# Fitting a minibinder to a Candidatus Uhrbacteria host attachment protein

The surface this binder covers is a stretch of beta strand, the end of a nearby helix and the loops around them. It is rich in acidic side chains, with a phenylalanine, some aliphatic groups and a couple of lysines among them. It belongs to a host attachment protein from Candidatus Uhrbacteria, and the sequence here may be just one domain of that protein.

Target sequence: MQISDHYLAYKEKTLLVVTNNELAKIYSVFERDVEELRTLKVKSAKPDERAGGTANSAPPDLDEVKKHDRLELYKSLNKLLFKLIKEDYKKIIICVPEAHKNEIVEEMHQDVKKLIGENVVPKNLASLPLDQMMRILQESKA

The binder is a helical miniprotein of 90 residues.

Starting sequence: GEEEIERALRRAAREILKLPDAERVKFRFQNLLRRAEEMSDEEKEAAARRFAAANGMPPEVAEIVGEALGKAAGRVELFVELFKEEKAKQ

A model of the two together, with the target as the first chain:
């Protein structure tokens, strides 16, 4: 994939991470070259019936299930990013829904955090094509 | 063994370093080396020829690229280290 000439090129090798609550897409970016490395997904876990509880108990709180799934996604992301940063990347950009911007960073190893720095974009870009993603990233740098 | 893996990667690094756009070609090779873990031997050979052609490398360099993909698929961190060492020798 290539970044269009309408957008700025990336002068440093960059990991671009685009997340929502259910997945994270990881891109490797340098100059105008873009490679999608991985998509991490929350496993579609059926709502777990709490073994040992009563048959008439209320179902699990959906917000707690969503939080658990999100934290598991971030842990998987951290493991992958920690491995990838050994490949001479200078910067990580995290796109994440505003509500979870602190939570995702808290799950990261300190060496990963160093490369993230202030590069947290509090937007869900996970469903966008590359050109739209790049446009929003350039507009959001302020 | 590991010595053969390192030798293959160093040969590829030296060929990349001959290019005016070596850092961009290094980036492309890193990504190819990662993808190679999921390739058959035939896919690796074809990818090596395409890589050499796309980056202005002589046809004989496709064999060097192919050997690196065959012996060192997925060894991106090792390649990055060896590339730095080869670059420092210039």
């Amino acid at each position: 994939m290539q970044i269009s000439d309408h957008y700025l090129a990336y002068k440093e090798k960059t990991l671009l991470v685009v997340t929502n609550n259910e997945l994270a897409k990881i891109y490797s970016v340098f100059e105008r070259d873009v490679e999608e490395l991985r998509t991490l997904k929350v496993k579609s876990a059926k709502p777990d019936e709490r073994a040992g509880g009563t048959a008439n108990s209320a179902p699990p709180d959906l917000d707690e299930v969503k939080k658990h799934d999100r934290l598991e996604l971030y842990k998987s992301l951290n493991k992958l990013l920690f491995k990838l940063i050994k490949e001479d990347y200078k910067k990580i950009i995290i796109c994440v829904p505003e509500a979870h911007k602190n939570e995702i960073v808290e799950e990261m190893h300190q060496d990963v955090k160093k490369l993230i720095g202030e590069n947290v974009v509090p937007k869900n870009l996970a469903s966008l094509p590359l050109d739209q993603m790049m446009r929003i990233l350039q507009e959001s740098k302020a | 063994g590991e010595e053969e893996i390192e030798r293959a990667l160093r040969r590829a690094a030296r060929e990349i370093l001959k290019l005016p756009d070596a850092e961009r070609v290094k980036f492309r090779f890193q990504n190819l080396l990662r993808r190679a873990e999921e390739m058959s031997d035939e896919e690796k050979e074809a990818a090596a020829r395409r890589f050499a052609a796309a980056n202005g490398m002589p046809p004989e360099v496709a064999e060097i690229v192919g050997e690196a993909l065959g012996k060192a698929a997925g060894r991106v961190e090792l390649f990055v280290e060896l590339f730095k060492e080869e670059k420092a020798k210039q």

Every structure and outcome here comes from computation, with nothing measured at the bench. A script picks the edits and applies them to the best design so far, which we call the parent sequence. Target residues are always labelled as such, and all others belong to the binder.

In the starting model, binder helix 2 lies along the strand. Its F27 rests against target K13, S28, V29, F30 and D33, while R28, R34 and R35 form salt bridges with target D33, E87 and E35, respectively. Binder helix 5 covers target K86, E87 and D88 with V76, E77, V80 and K84.

## Helix 2 and the loop before it

Design 1, R24I+R28K+R34H+V76K, is computed to bind much more weakly than the starting sequence. The model cannot place it reliably, so only the old contacts can guide us. R28 pairs with target D33, and R34 and V76 both meet target E87. Histidine is shorter than arginine and usually neutral, so it may fail to keep the bridge from position 34, but any of the edits could contribute.

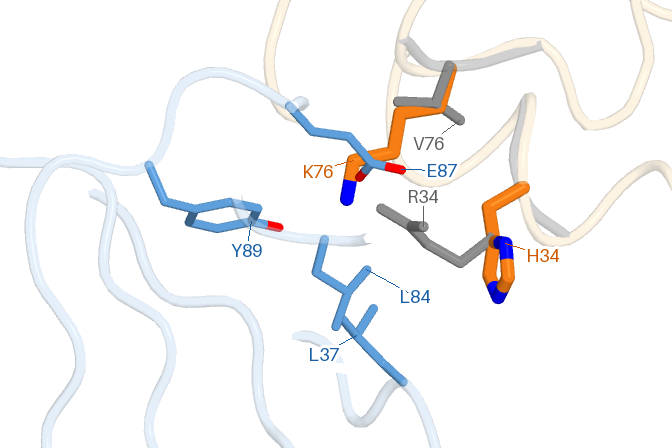
R34H and V76K laid onto the parent's pose near target L37, L84, E87 and Y89, with old side chains gray, new ones orange and target residues blue. These views use one predicted model apiece and draw its polar contacts as dashes; the text goes by what most predictions agree on, which may be fewer bonds.

In design 2, E23D+R24E+R28Y, the predicted bond with the target is far weaker than in the parent sequence. Before the edits, E23 lies against target F30, R24 grazes target F30 and D33, and R28 bridges to that same aspartate. Afterward there is no dependable pose. Removing two positive charges and adding a negative one plausibly suits this acidic patch poorly.

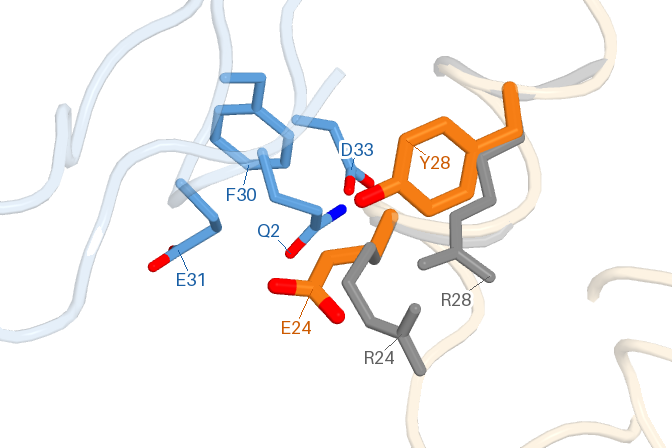
R28Y and R24E laid onto the parent's pose beside target Q2, F30, E31 and D33.

Design 3 is D21N, and judged against the parent sequence, its modelled hold is firmer. This loop position makes no lasting target contact as either residue. Nearby R24, however, now leans on target E31 and forms a salt bridge with target D33. Removing a negative charge may free the arginine to reach them, or may ease repulsion from the acidic surface. D21N is carried forward.

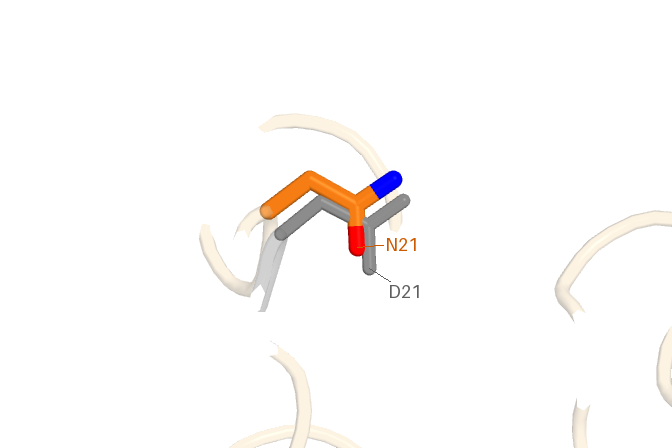
D21N in a binder loop, with no target residue close enough to draw.

For design 4, Q30R+N31Q+A36Y+V80I, the computation gives much weaker binding. In the parent sequence, Q30 hydrogen-bonds to target K13, N31 sits against target E35, V80 meets the end of the target helix and A36 has no steady partner. The variant has no trustworthy placement. Every edit adds bulk, and R30 would bring a positive charge toward a lysine, so crowding and repulsion are both candidates.

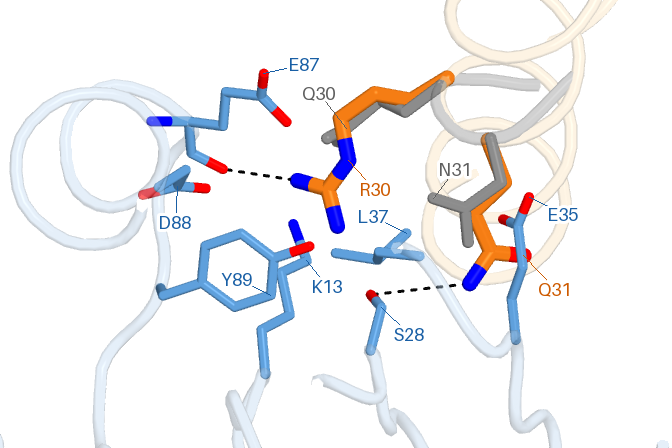
Q30R and N31Q among target K13, S28, E35, L37 and E87.

In design 5, E23L+R28Q+V76A+K84P, the bond is expected to be far weaker than in the parent sequence. L23 still touches target F30, but Q28 reduces the salt bridge with target D33 to a hydrogen bond. A76 hardly reaches target E87, and P84 gives up the bridge to target D88 while putting a proline into helix 5. R24 also stops leaning on target E31. New hydrogen bonds from Q30 to target E87 and from N31 to target S28 apparently cannot make up for these losses.

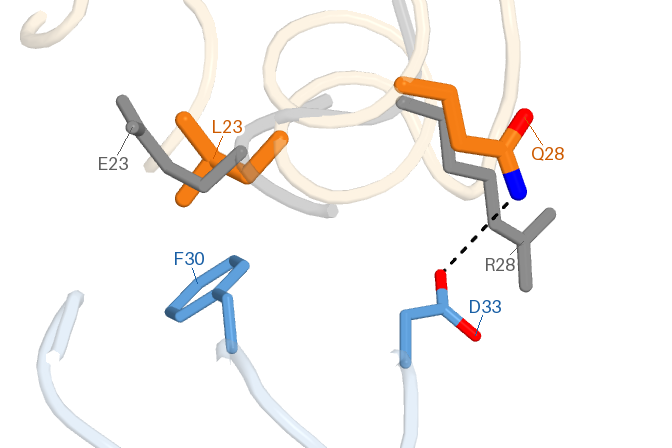
R28Q and E23L next to target F30 and D33.

Design 6 is N21D+A52V+E81R, and its predicted hold is looser than that of the parent sequence. None of these positions steadily touches the target before or after, yet R24 loses its bridge to target D33. This mirrors design 3 and points toward the restored aspartate, although the accompanying edits prevent a clean assignment.

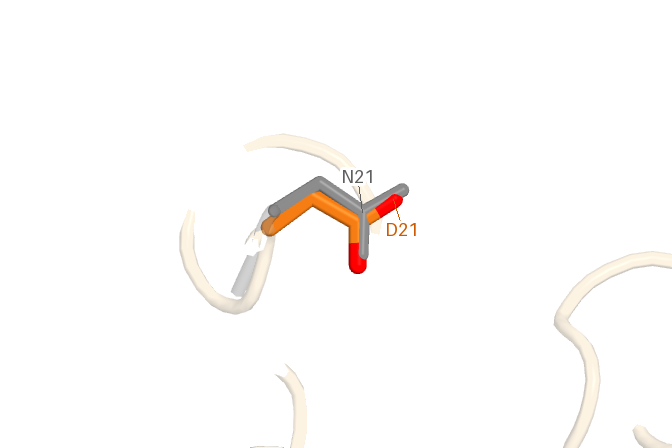
N21D, with no target residue near enough to appear.

## Along the target's strand

Design 7, L19A+F27Y+M57L, is computed to bind more tightly. Y27 keeps the packing partners of the phenylalanine and adds hydrogen bonds to the side chain of target S28 and the backbone of target S28 and V29. Loop positions 19 and 57 have no steady target contact. Meanwhile, R24 moves its salt bridge from target D33 to target E31, and K26 loses its bridge to target D88. It is tempting to credit the new hydroxyl, but this design does not separate it from the loop edits. All three enter the parent sequence.

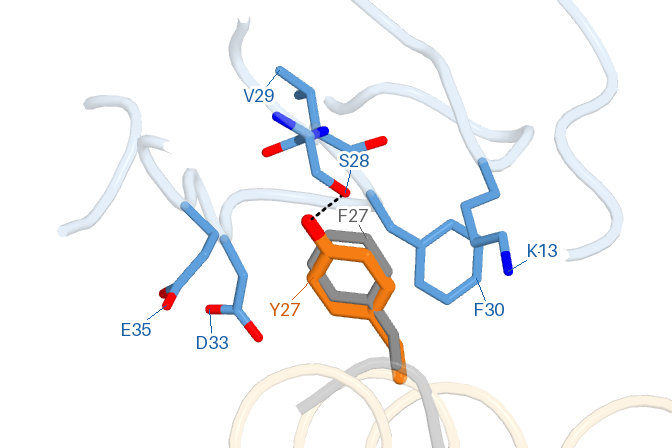
F27Y against target K13, S28, V29, F30, D33 and E35.

In design 8, R35N, the modelled bond is much weaker than in the parent sequence. This helix 2 position still reaches target E35, but through a hydrogen bond in place of a salt bridge. K26 regains its bridge to target D88 without rescuing the design. The glutamate appears to need a long, positively charged partner, and polarity alone seems a poor substitute.

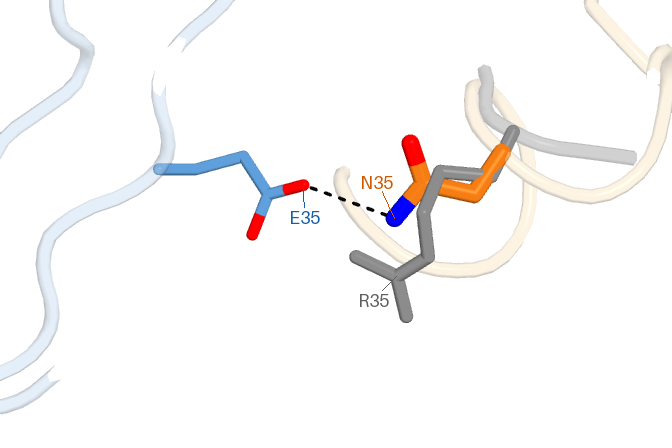
R35N opposite target E35.

Design 9 is R24Y, and against the parent sequence its predicted hold is looser. The tyrosine lies against target E31 and D33 and hydrogen-bonds to the latter, but it cannot keep the salt bridge to target E31. E23 also comes away from target F30, while K26 bridges to target D88. Beside this acidic loop, charge seems to be worth more than the added aromatic surface.

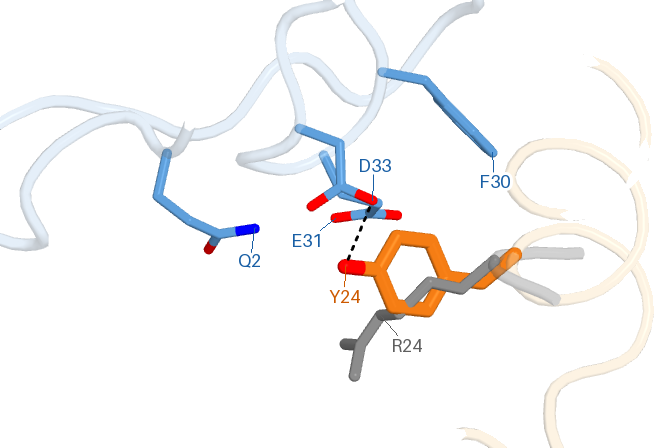
R24Y near target Q2, F30, E31 and D33.

For design 10, G66Y, computed binding is essentially unaltered. The position is in helix 4, and neither glycine nor tyrosine makes a steady target contact there. The large ring seems to be tolerated without adding anything, and the parent sequence keeps G66.

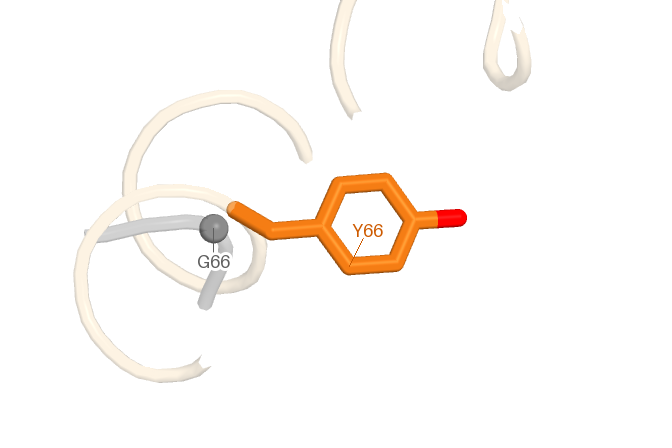
G66Y in binder helix 4, with no target residue within drawing range.

In design 11, R34L, the predicted bond is far weaker than in the parent sequence. The arginine does two jobs, lying against target L37 and pairing with target E87. Leucine keeps the first, adds packing with target R38 and L84, and makes a backbone hydrogen bond with target R38, but the salt bridge is gone.

The binder also shifts. N31 and R35 pick up contact with target L37, and N31 hydrogen-bonds to target E35. Further along the helix, E23 leaves target F30, R24 loses its bridge to target E31 and Y27 loses its hydrogen bond to target V29. R34 may therefore help keep the whole helix in register.

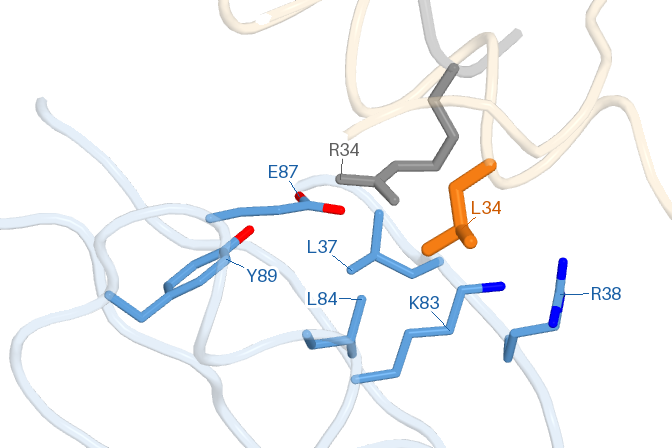
R34L among target L37, R38, L84, E87 and Y89.

Design 12 is R35Y, and its modelled hold is much looser than that of the parent sequence. A neutral tyrosine cannot replace the salt bridge to target E35, and no reliable arrangement of the complex emerges. A small amide and a large ring have both fared badly here, which suggests that the missing charge is the common problem.

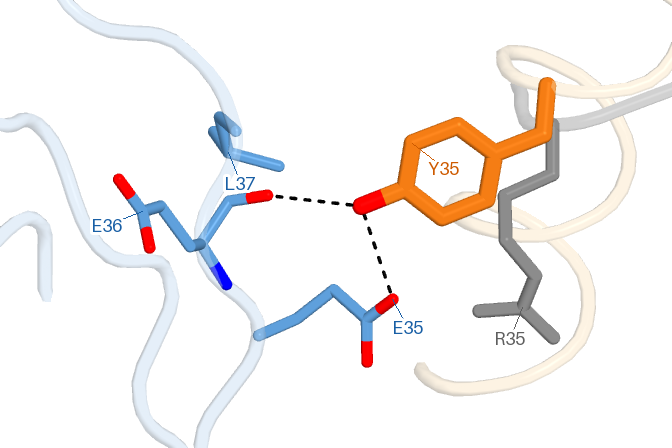
R35Y beside target E35, E36 and L37.

## Helices 2 and 5 around the end of the target's helix

Design 13, V80N, is computed to bind much more weakly. The valine in helix 5 fits against target E87 and D88, whereas asparagine only skims them and target K86. K84 also loses its packing against target D88, though N21 gains a hydrogen bond to target E31. Even charged residues offer carbon atoms to pack against, and a compact nonpolar side chain seems to use that surface better than an amide does.

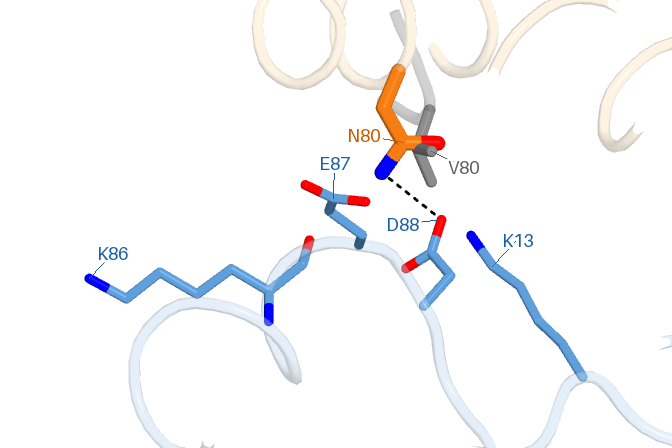
V80N facing target K13, K86, E87 and D88.

In design 14, R24Q+R28Q+Q30R+E77H, the expected bond is far weaker than in the parent sequence. The edits remove the arginines that pair with target E31 and D33, put an arginine where Q30 hydrogen-bonds to target K13, and replace the glutamate next to target K86. The new pose is too uncertain to read. Each edit plausibly worsens the match of charges, but their shares cannot be separated.

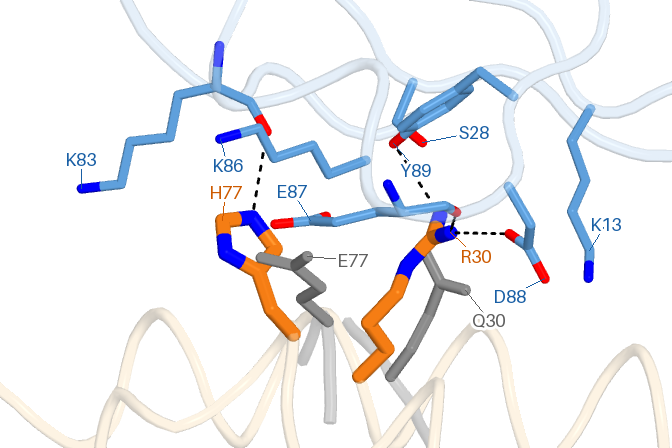
Q30R and E77H near target K13, S28, K86, E87 and D88.

Design 15 is R24Y+K26R+V76F, and judged against the parent sequence, its predicted hold is much looser. Beforehand, R24 pairs with target E31, K26 brushes target D88 and V76 rests on target E87. The variant's contacts cannot be established. R24Y alone costs less in design 9, so the other edits probably add to the damage, perhaps because phenylalanine is too large for the valine's space.

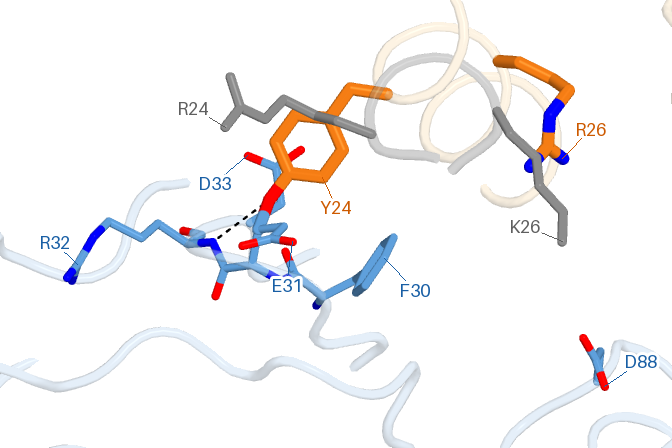
R24Y and K26R with target F30, E31, R32, D33 and D88.

For design 16, R24K+Y27L+Q30M, the computation gives much weaker binding. The model settles on no clear docking position. Lysine retains the charge that R24 offers target E31, but leucine lacks the flat ring that Y27 spreads over the strand. Methionine is also a poor replacement for Q30 as a hydrogen-bond partner of target K13. Either loss could matter, as could the change in shape at position 24.

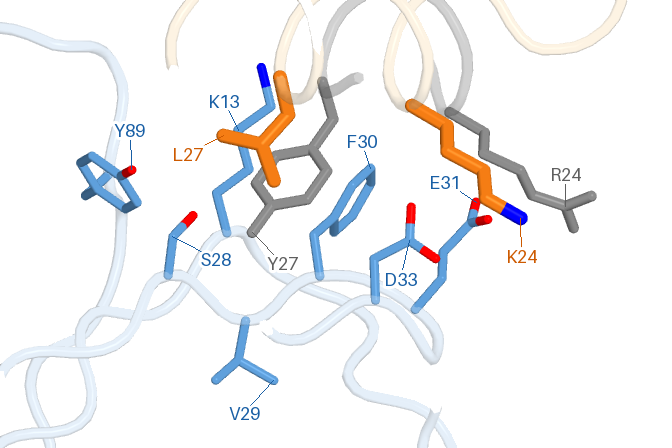
Y27L and R24K beside target K13, S28, V29, F30, E31 and D33.

In design 17, K26E+Y27L+E77L, the modelled bond is far weaker than in the parent sequence. Again there is no reliable pose. E26 would put an acid near target D88, and L77 removes one from beside target K86. Y27L recurs from design 16, which fits a need for an aromatic ring, though neither design tests that edit alone.

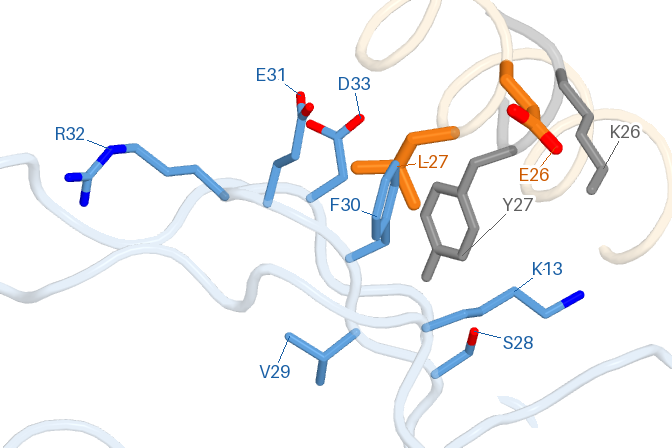
Y27L and K26E laid onto the parent's pose near target K13, S28, V29, F30 and D33.

Design 18 is V76P, and its predicted hold is looser than that of the parent sequence. Proline still rests on target E87, and Q30 gains a hydrogen bond to that residue. However, the negative charge of E77 now sits close to the same glutamate. Proline lacks the backbone NH that helices use for hydrogen bonding, so it may distort helix 5 enough to bring these like charges together.

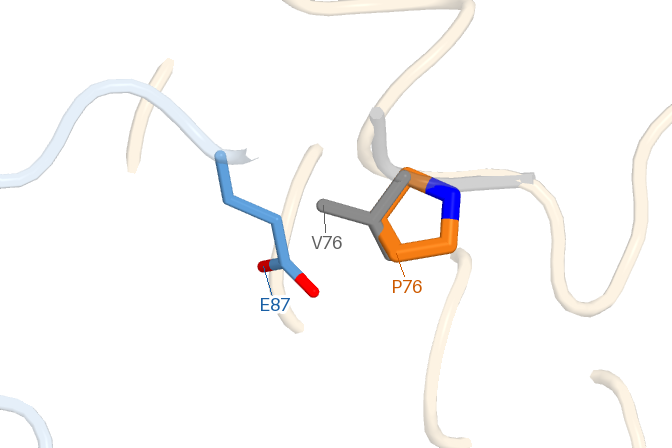
V76P against target E87.

Design 19, Y27F+A54E+E81R+F83M, is computed to bind more tightly. F27 gives up the tyrosine's hydrogen bonds but keeps all its packing partners, and Q30 gains a hydrogen bond to target Y89. Position 54 in helix 3 and positions 81 and 83 in helix 5 make no steady target contact before or after. The contacts do not clearly explain the gain, and no single edit can claim it, but the hydroxyl at position 27 is evidently dispensable in this setting. All four edits are kept.

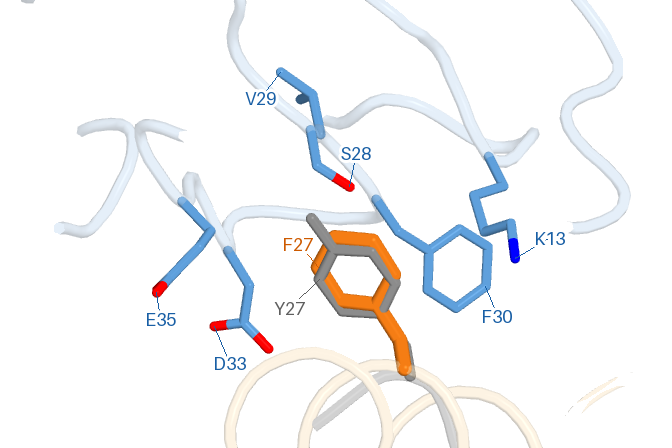
Y27F against target K13, S28, V29, F30, D33 and E35.

## The whole interface

Design 19 is the best overall, with far stronger predicted binding than the starting sequence.

Final sequence: GEEEIERALRRAAREILKAPNAERVKFRFQNLLRRAEEMSDEEKEAAARRFAAENGLPPEVAEIVGEALGKAAGRVELFVRLMKEEKAKQ

It differs from the start by L19A+D21N+A54E+M57L+E81R+F83M. None of these residues steadily touches the target, so the gain presumably arises indirectly, through the binder's shape or distribution of charge. The complex is modelled with confidence, and the original interface side chains still make the contacts.

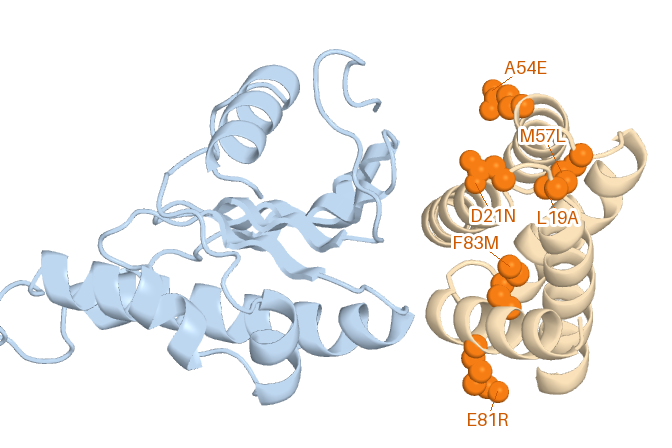
The whole final complex, with the target pale blue, the binder pale orange and side chains that differ from the start as orange spheres.

Against this target, the predictions favor an aromatic ring flanked by positive charges along helix 2. Position 27 covers the strand around target S28, V29 and F30, and both phenylalanine and tyrosine appear there in improved designs. Arginines at 24, 28, 34 and 35 meet target E31, D33, E87 and E35, respectively. Single edits make the strongest case for R34 and R35 and also support R24, while the case for R28 rests on combined edits. Between these charges, the neutral amide of Q30 hydrogen-bonds to target K13 and Y89, and N31 lies against target E35.

On helix 5, the predictions favor compact valines at 76 and 80 against target E87, with E77 beside target K86 and K84 paired with target D88. They disfavor trading the arginine salt bridges for neutral hydrogen bonds or extra packing, putting a polar amide at 80, and introducing proline into helix 5. Less certainly, they also disfavor leucine at 27, arginine at 30 and added acids facing the target. The approach they support is to preserve the contact residues and adjust their surroundings, for example by replacing the aspartate at 21 with a neutral asparagine.